# Nanobody variants against ribonuclease P protein

The target is the ribonuclease P protein component from a Chloroflexota bacterium.

Target sequence: MPAFPTLRRRADFEAVVRSGSVSATRLLVLRARRTEGPTTRIGLATPASLGGAVERNRVRRRMRELVRARHGEMGAGWDLLMIMKPAAAAATYAELGAVLDSALARAGVLGE

Starting nanobody, numbered sequentially along the chain: EVQLVESGGGLVQAGGSLRLSCVASGIIIDSGSTAWYRQPPGNERDWVATITRKLTVYADSVKGRFTVSRDNAKNTLYLQMNSLEPEDTATYYCWDNRNGIWGQGTLVTVSS

Predicted structure:
């Protein structure tokens, strides 16, 4: 399956941090910035506070799977930055999915 | 022209139930993402629930008490509100993501 579009440039990350809306949850913070682009691009951050490399990679892999499953329901014209909180390392896959859905809905990103 | 019109608001006692309606014209409501938001007196507008073609998502504060649904034949979005609490007092707004359009709102007052 093809990957979803990602945030690549430092300037794009910085723009989302500087001017994006914030939807905080127990497991992640979603920063969402409206763009004029044809797609929605995703950045995923797994800070060191989450745990060691094994824990961070596991969370990253699970979140990439959850995002891929939902990307088709996201509206066009968003840059999203998802910053994982330490509690995400102990969360179930279902909990991560529910929190992601709540954050996307609250931010107005789900548009189909 | 595209329009969303909310109705069904009113005064209700704590523990009671109320059903809000949002009638859409100029769009087909089941083709995308629609949502309920609310604005408590003196506070910012806050997200309540979102329905898409595949997902139904609720704010934690209303889970288990509120149910969003759509009636395709009537081009109408509903919010069933049960076990109402004084904290649910707000003006409730319907929102359509694709067109970026809000309704005018319907006032719900929950008395103790």
């Amino acid at each position: 399956m093809p990957a979803f579009p990602t945030l690549r440039r430092r300037a794009d990350f910085e723009a989302v941090v500087r001017s994006g809306s914030v939807s905080a949850t127990r497991l992640l913070v979603l920063r969402a910035r409206r763009t004029e682009g044809p797609t929605t691009r995703i950045g995923l951050a797994t800070p060191a506070s989450l745990g060691g490399a094994v824990e961070r990679n596991r969370v990253r892999r699970r979140m990439r799977e959850l995002v891929r499953a939902r990307h088709g329901e996201m509206g066009a014209g968003w840059d999203l930055l998802m910053i994982m909180k330490p509690a995400a390392a102990a969360a179930t896959y279902a909990e991560l999915g529910a929190v992601l859905d709540s954050a996307l809905a609250r931010a107005g990103v789900l548009g189909e | 022209e595209v329009q969303l019109v909310e109705s069904g608001g009113g005064l209700v006692q704590a523990g009671g139930s109320l059903r809000l309606s949002c009638v859409a014209s100029g769009i087909i409501i089941d083709s995308g993402s629609t949502a309920w938001y609310r604005q408590p007196p003196g506070n910012e507008r806050d997200w309540v629930a979102t329905i898409t073609r595949k997902l139904t998502v609720y704010a934690d504060s209303v889970k288990g008490r509120f149910t969003v649904s759509r009636d395709n034949a009537k081009n109408t979005l509903y919010l069933q509100m049960n076990s109402l609490e004084p904290e649910d007092t707000a003006t409730y707004y319907c929102w359509d993501n694709r067109n970026g359009i809000w309704g005018q709102g319907t006032l719900v007052t929950v008395s103790s």

All structures and binding effects here are computed, and only experiments could confirm them.

## 1. Gly32 to Asp

Gly32, in the nanobody's CDR1, grazes the target's Gly111 and Glu112. With Asp here, the variant is predicted to bind worse than the starting design and is set aside. It has no reliable pose, but a carboxylate so near Glu112 may be repelled.

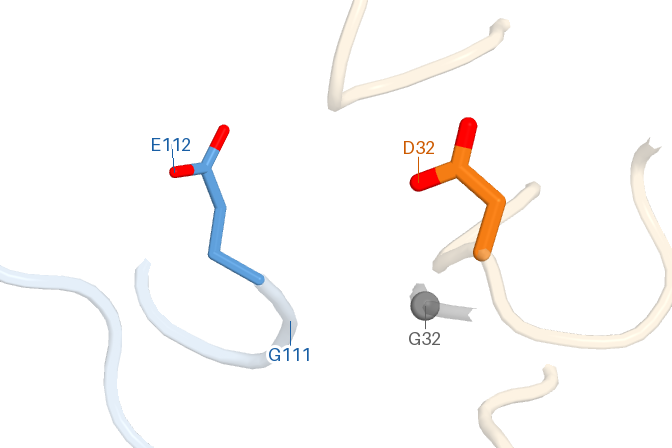
Gly32 to Asp beside Gly111 and Glu112, with the old side chain gray, the new one orange and target residues blue. Only one of the repeated predictions is pictured each time, with dashes for its possible hydrogen bonds; the text counts only contacts that most of the models share.

## 2. Thr52 to Ser, Tyr58 to Phe

In CDR2, Thr52 lightly touches the target's Glu73, Leu110 and Glu112, while Tyr58 brushes its Ser102. The pair is predicted to bind worse, so the starting design stays. No dependable pose emerges, and the loss of Thr52's methyl cannot be separated from the loss of Tyr58's hydroxyl.

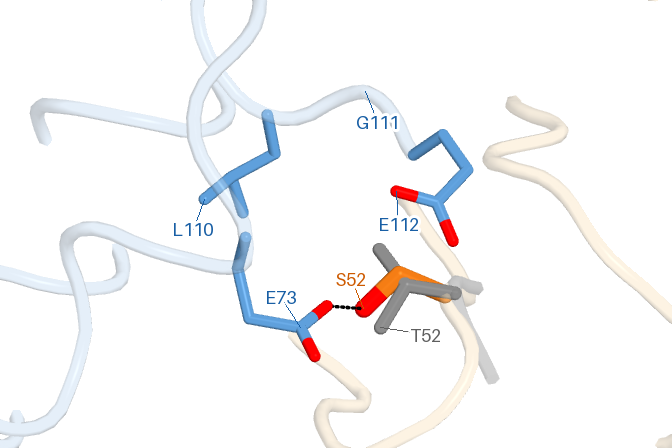
Thr52 to Ser, with target residues Glu73, Leu110, Gly111 and Glu112.

## 3. Ser33 to Ala, Arg98 to Lys

Ser33 in CDR1 hydrogen-bonds to the backbone of target Leu110 and rests against Gly111. Arg98 in CDR3 only skims Glu112. This variant is predicted to bind better and becomes the working design.

Ala33 still rests against Gly111 and now forms a backbone-to-backbone hydrogen bond with it, while Lys98 makes no lasting target contact. A small side chain may let the two backbones meet, though neither change is tested alone.

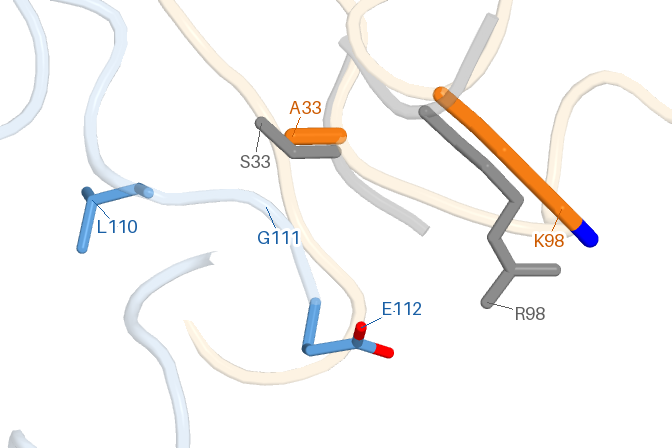
Ser33 to Ala and Arg98 to Lys, near target Leu110, Gly111 and Glu112.

## 4. Ala33 to Ile

Ala33 lies against target Gly111, their backbones hydrogen-bonded. Ile in its place is predicted to bind far worse, and Ala stays. The variant cannot be placed with confidence; a bulky, branched side chain probably holds the backbones apart.

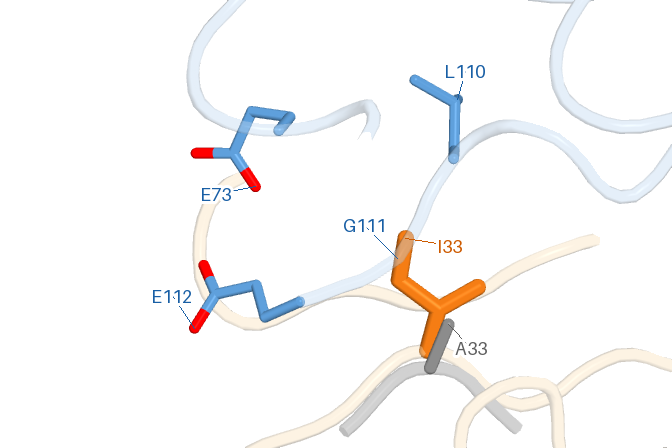
Ala33 to Ile, with target Glu73, Leu110, Gly111 and Glu112.

## 5. Ala33 to Gly, Val57 to Pro

Ala33 holds target Gly111, and Val57 in CDR2 sits against Asp101, Ser102 and Ala105 on a target helix. The variant is predicted to bind about as well as the working design, which is kept.

Gly33 only brushes target residues 110 to 112, while Pro57 contacts Asp101, Ala105 and Leu110. The binder's Lys54 loses its salt bridge to target Glu73, but Thr52 gains a hydrogen bond to that glutamate, Leu55 settles against it, and Arg53 pairs with Glu112. These gains and losses may cancel.

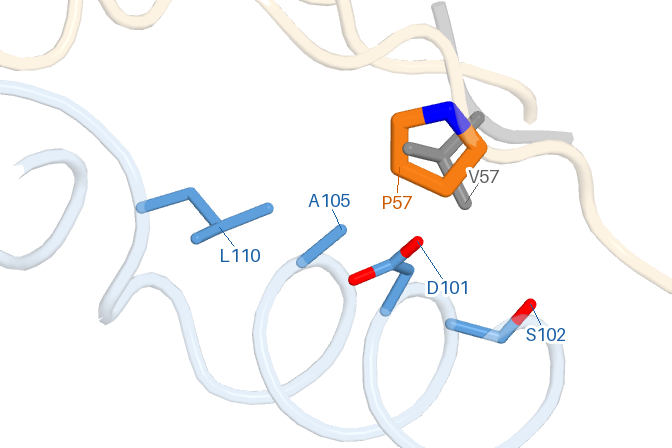
Val57 to Pro among target Asp101, Ser102, Ala105 and Leu110.

## 6. Thr50 to Phe, Asn97 to Tyr

Thr50 in CDR2 just reaches target Ala105, and Asn97 in CDR3 hydrogen-bonds to the backbone of Gly108. Predicted to bind much worse, this variant is dropped. Its pose is uncertain. Either ring could crowd the interface, and removing the Asn amide may cost that hydrogen bond.

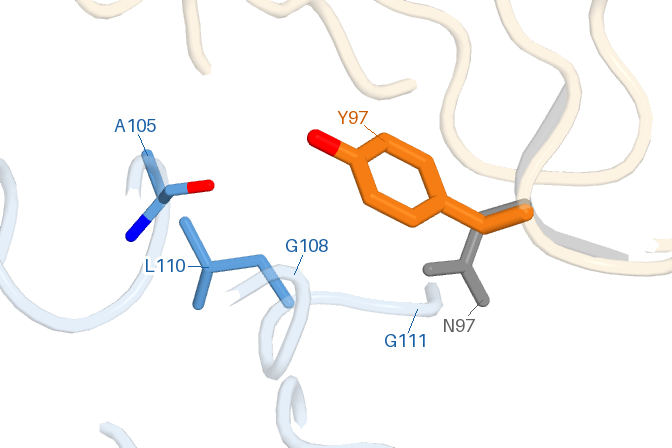
Asn97 to Tyr, overlaid on the working design's pose, with target Ala105, Gly108, Leu110 and Gly111.

## 7. Val57 to Glu

Val57 covers the target's Asp101, Ser102 and Ala105. The Glu variant is predicted to bind far worse, so Val remains. There is no trustworthy pose, but the change plausibly puts a negative charge beside Asp101 while giving up a nonpolar contact.

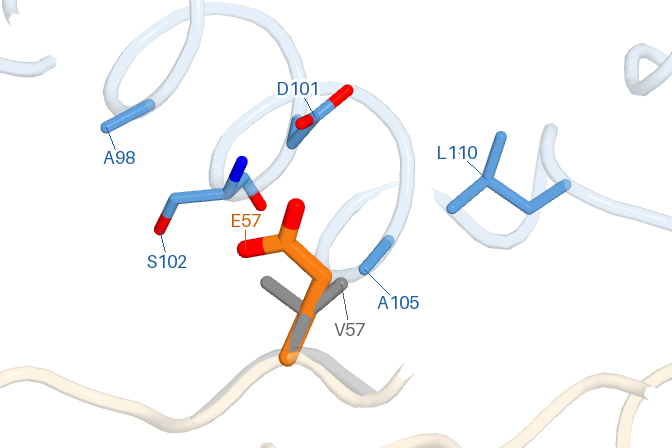
Val57 to Glu, overlaid on the working design's pose, with target Ala98, Asp101, Ser102, Ala105 and Leu110.

## 8. Val57 to Ser

Ser offers a small, uncharged side chain where Val57 meets the same three helix residues. It too is predicted to bind much worse and is discarded. No firm pose is found, and the result suggests that charge is not the only issue: the nonpolar surface of Val probably matters.

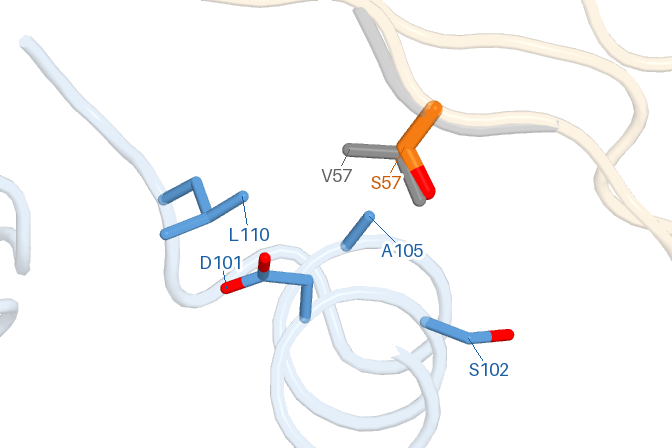
Val57 to Ser, overlaid on the working design's pose, with target Asp101, Ser102, Ala105 and Leu110.

## 9. Leu55 to Val

Leu55 in CDR2 makes glancing contact with target Asp101 and Leu110. Shortening it to Val gives a variant predicted to bind far worse, and Leu is retained. The pose is unresolved, and such faint contacts do not explain the large loss. Branching next to the backbone may disturb the loop.

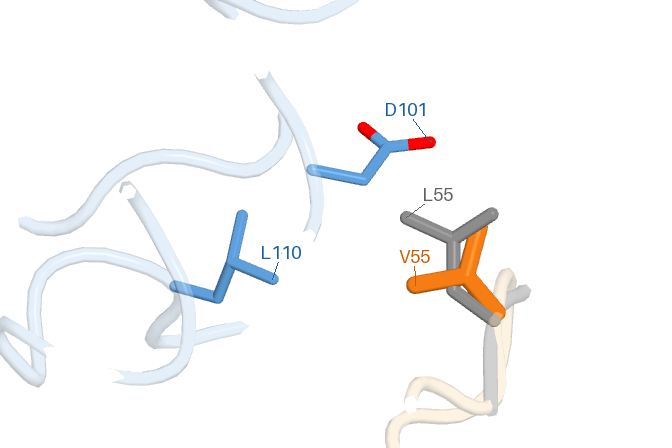
Leu55 to Val, overlaid on the working design's pose, with target Asp101 and Leu110.

## 10. Lys54 to Pro

Lys54 in CDR2 lies along target Glu73 and forms a salt bridge with it. With Pro, the nanobody is predicted to bind far worse, so Lys stays. No convincing pose results. Pro removes the positive charge and restricts the backbone, and either could be responsible.

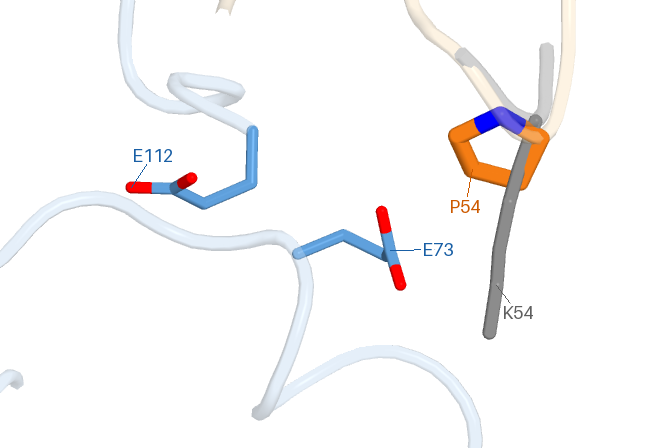
Lys54 to Pro, overlaid on the working design's pose, with target Glu73 and Glu112.

## 11. Lys54 to Thr, Leu55 to Ile

Lys54 pairs with target Glu73, while Leu55 skims Asp101 and Leu110. The double change is predicted to bind much worse and is not kept. Its placement is unreliable. Thr cannot form the salt bridge and Ile branches near the backbone as Val does, so both may contribute.

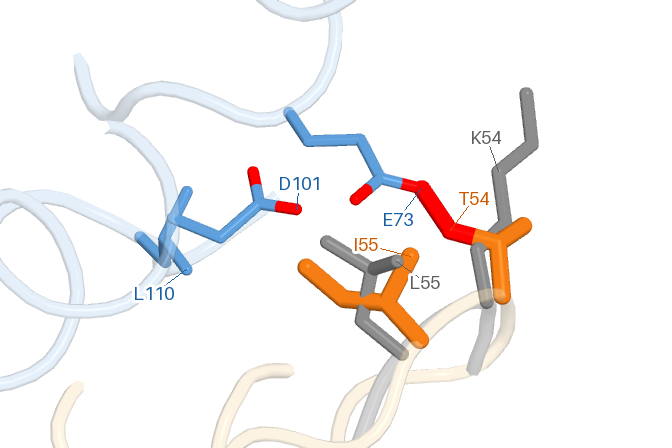
Lys54 to Thr and Leu55 to Ile, with target Glu73, Asp101 and Leu110.

## 12. Val57 to Ala

Ala trims two methyl groups from Val57, which rests on target Asp101, Ser102 and Ala105. The variant is predicted to bind far worse, leaving Val in place. Although no pose is settled, nonpolar character alone seems insufficient. The position probably needs the bulk that Val has and Pro approximates.

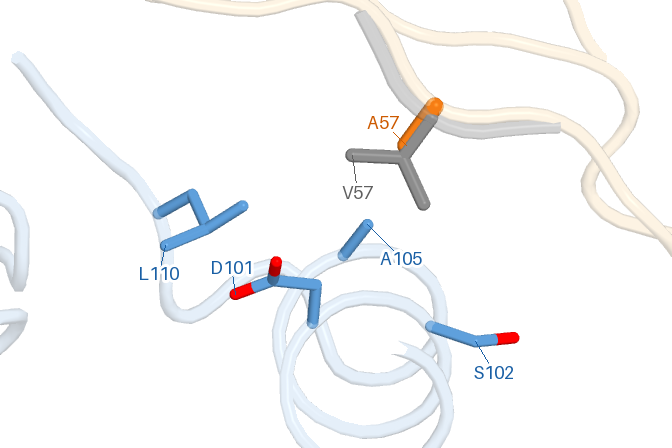
Val57 to Ala, overlaid on the working design's pose, with target Asp101, Ser102, Ala105 and Leu110.

## 13. Gly32 to Tyr, Arg53 to Asn

Gly32 brushes target Gly111, and Arg53 in CDR2 lightly touches Glu112. Together these changes are predicted to bind much worse, and neither is carried forward. With no clear pose, crowding by Tyr and the loss of positive charge near Glu112 both remain possible causes.

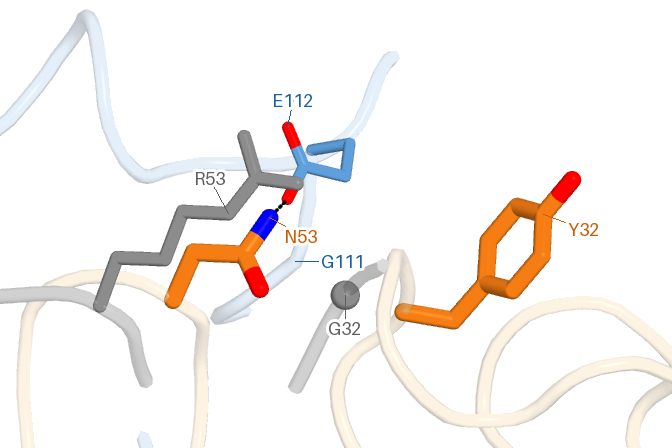
Gly32 to Tyr and Arg53 to Asn, beside target Gly111 and Glu112.

## 14. Thr50 to Trp

Thr50 has only marginal contact with target Ala105. The Trp variant is predicted to bind far worse and is set aside. It has no credible pose, perhaps because a light contact does not mean there is room for an indole ring.

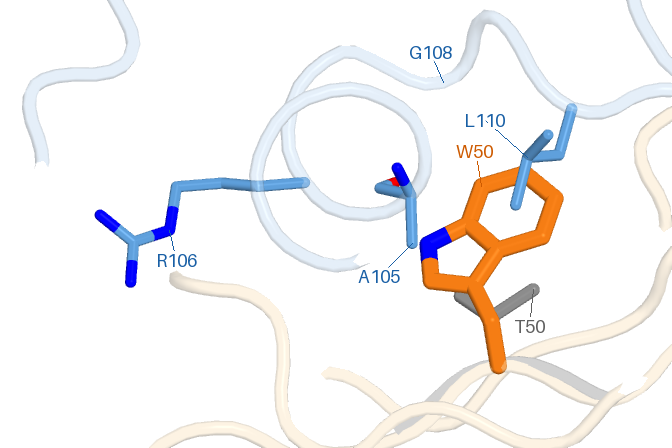
Thr50 to Trp, overlaid on the working design's pose, with target Ala105, Arg106, Gly108 and Leu110.

## 15. Lys54 to Tyr

Tyr replaces the Lys54 side chain that lies against target Glu73 and pairs with its charge. This variant is predicted to bind much worse, so the working design stands. The pose is undetermined, but Pro, Thr and Tyr all lack a positive charge, which points to the salt bridge as a likely common loss.

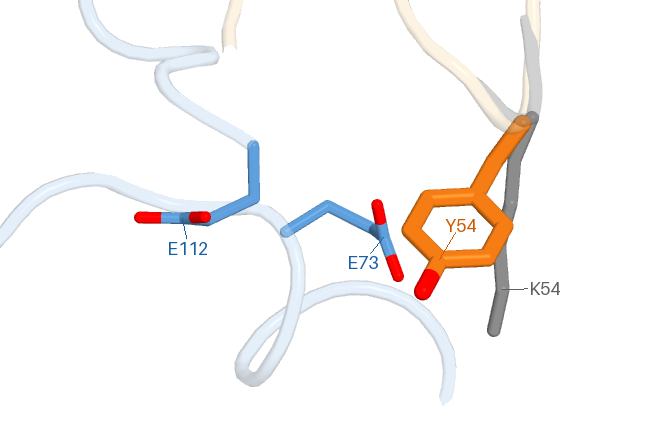
Lys54 to Tyr, overlaid on the working design's pose, with target Glu73 and Glu112.

## 16. Thr50 to Asn

Asn is polar and close in size to Thr50, which grazes target Ala105. Even so, it is predicted to bind far worse, and Thr is kept. No reliable pose explains this. Size cannot be the whole story here, and Thr's branched shape may support the binder's own structure.

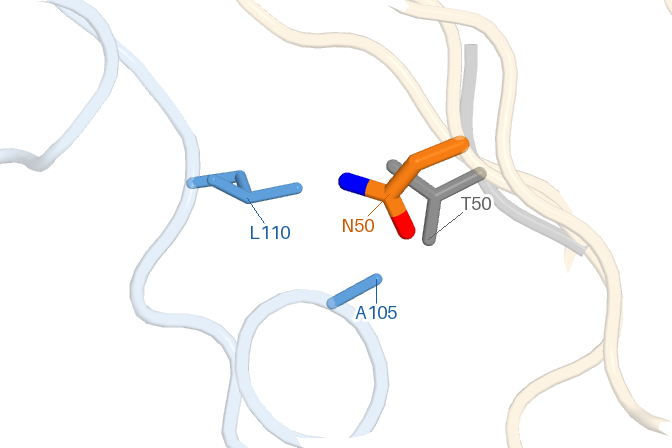
Thr50 to Asn, with target Ala105 and Leu110.

## 17. Leu55 to Arg

Leu55 sits at the edge of contact with target Asp101 and Leu110. With Arg, the variant is predicted to bind far better and becomes the working design.

Arg55 forms salt bridges with both Glu73 and Asp101 and lies against the latter. Its long, positively charged side chain links two acidic groups that Leu, Val and Ile cannot pair with. This probably outweighs repulsion from the target's nearby Arg70.

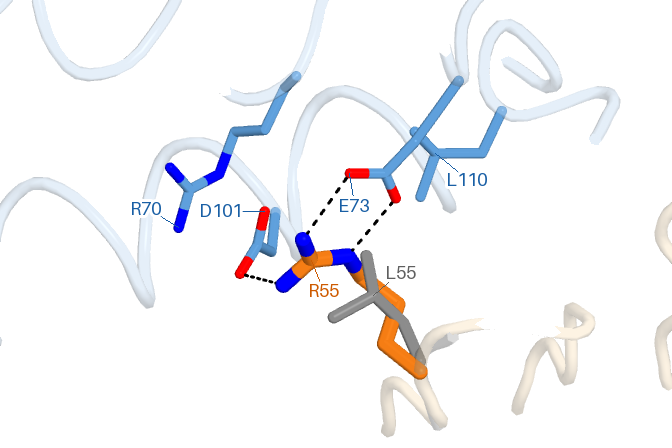
Leu55 to Arg among target Arg70, Glu73, Asp101 and Leu110.

## 18. Val57 to Tyr, Asn97 to Phe

Val57 contacts target Asp101, Ser102 and Ala105, and Asn97 hydrogen-bonds to the Gly108 backbone. Against the Arg55 working design, the pair is predicted to bind far worse and is dropped. No confident placement emerges. Tyr may be too large for the helix surface and Phe has no side-chain hydrogen-bond donor, but their effects cannot be separated.

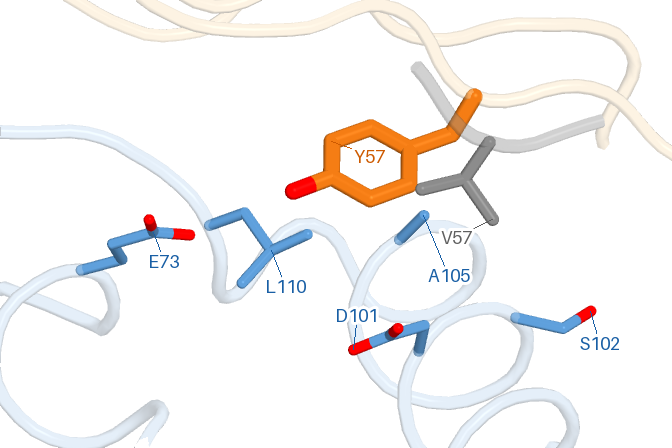
Val57 to Tyr, with target Glu73, Asp101, Ser102, Ala105 and Leu110.

## The final design and what the target favors

The best design is variant 17, carrying Ser33 to Ala, Leu55 to Arg and Arg98 to Lys. It is predicted to bind far better than the start, with moderate confidence in the modelled interface.

Final sequence: EVQLVESGGGLVQAGGSLRLSCVASGIIIDSGATAWYRQPPGNERDWVATITRKRTVYADSVKGRFTVSRDNAKNTLYLQMNSLEPEDTATYYCWDNKNGIWGQGTLVTVSS

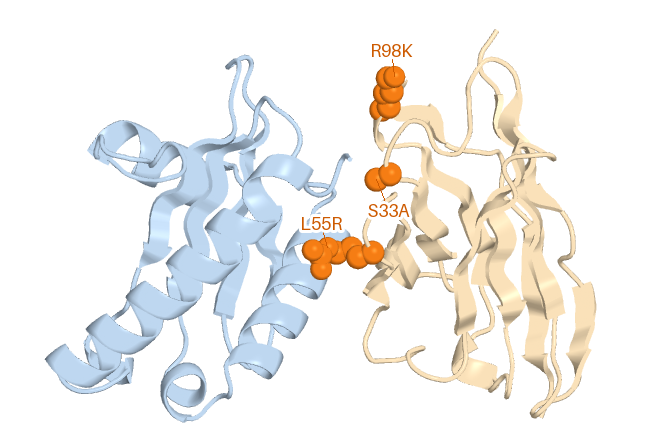
The final complex, with the target pale blue, the binder pale orange and side chains that differ from the start as orange spheres.

The predictions favor positive charge in CDR2, facing the target's acidic residues. Binder Arg55 bridges Glu73 and Asp101, Lys54 also pairs with Glu73, and Arg53 pairs with Glu112, against which Thr52 rests. Arg55 has the clearest support, since it gives a large predicted gain by itself.

Along the target helix from Asp101 to Arg106, the predictions favor a compact nonpolar side chain at binder position 57: Val, or possibly Pro, which is tested only alongside Gly33. Framework Trp47 covers Ala105 and Arg106, and Asp46 forms a salt bridge with Arg106, though neither binder residue is varied.

The target's terminal loop offers backbone hydrogen bonds. A small residue at binder position 33, Ala in the best design, meets Gly111, while Asn97 reaches Gly108.

The changes to avoid on this evidence are Asp at binder position 32, bulk at 33, uncharged residues at 54, Val at 55, and Ala, Ser or Glu at 57. Thr50 is best left alone despite its faint contact. Aromatic rings at 32, 57 and 97 also look unfavorable, although each appears only in a paired change.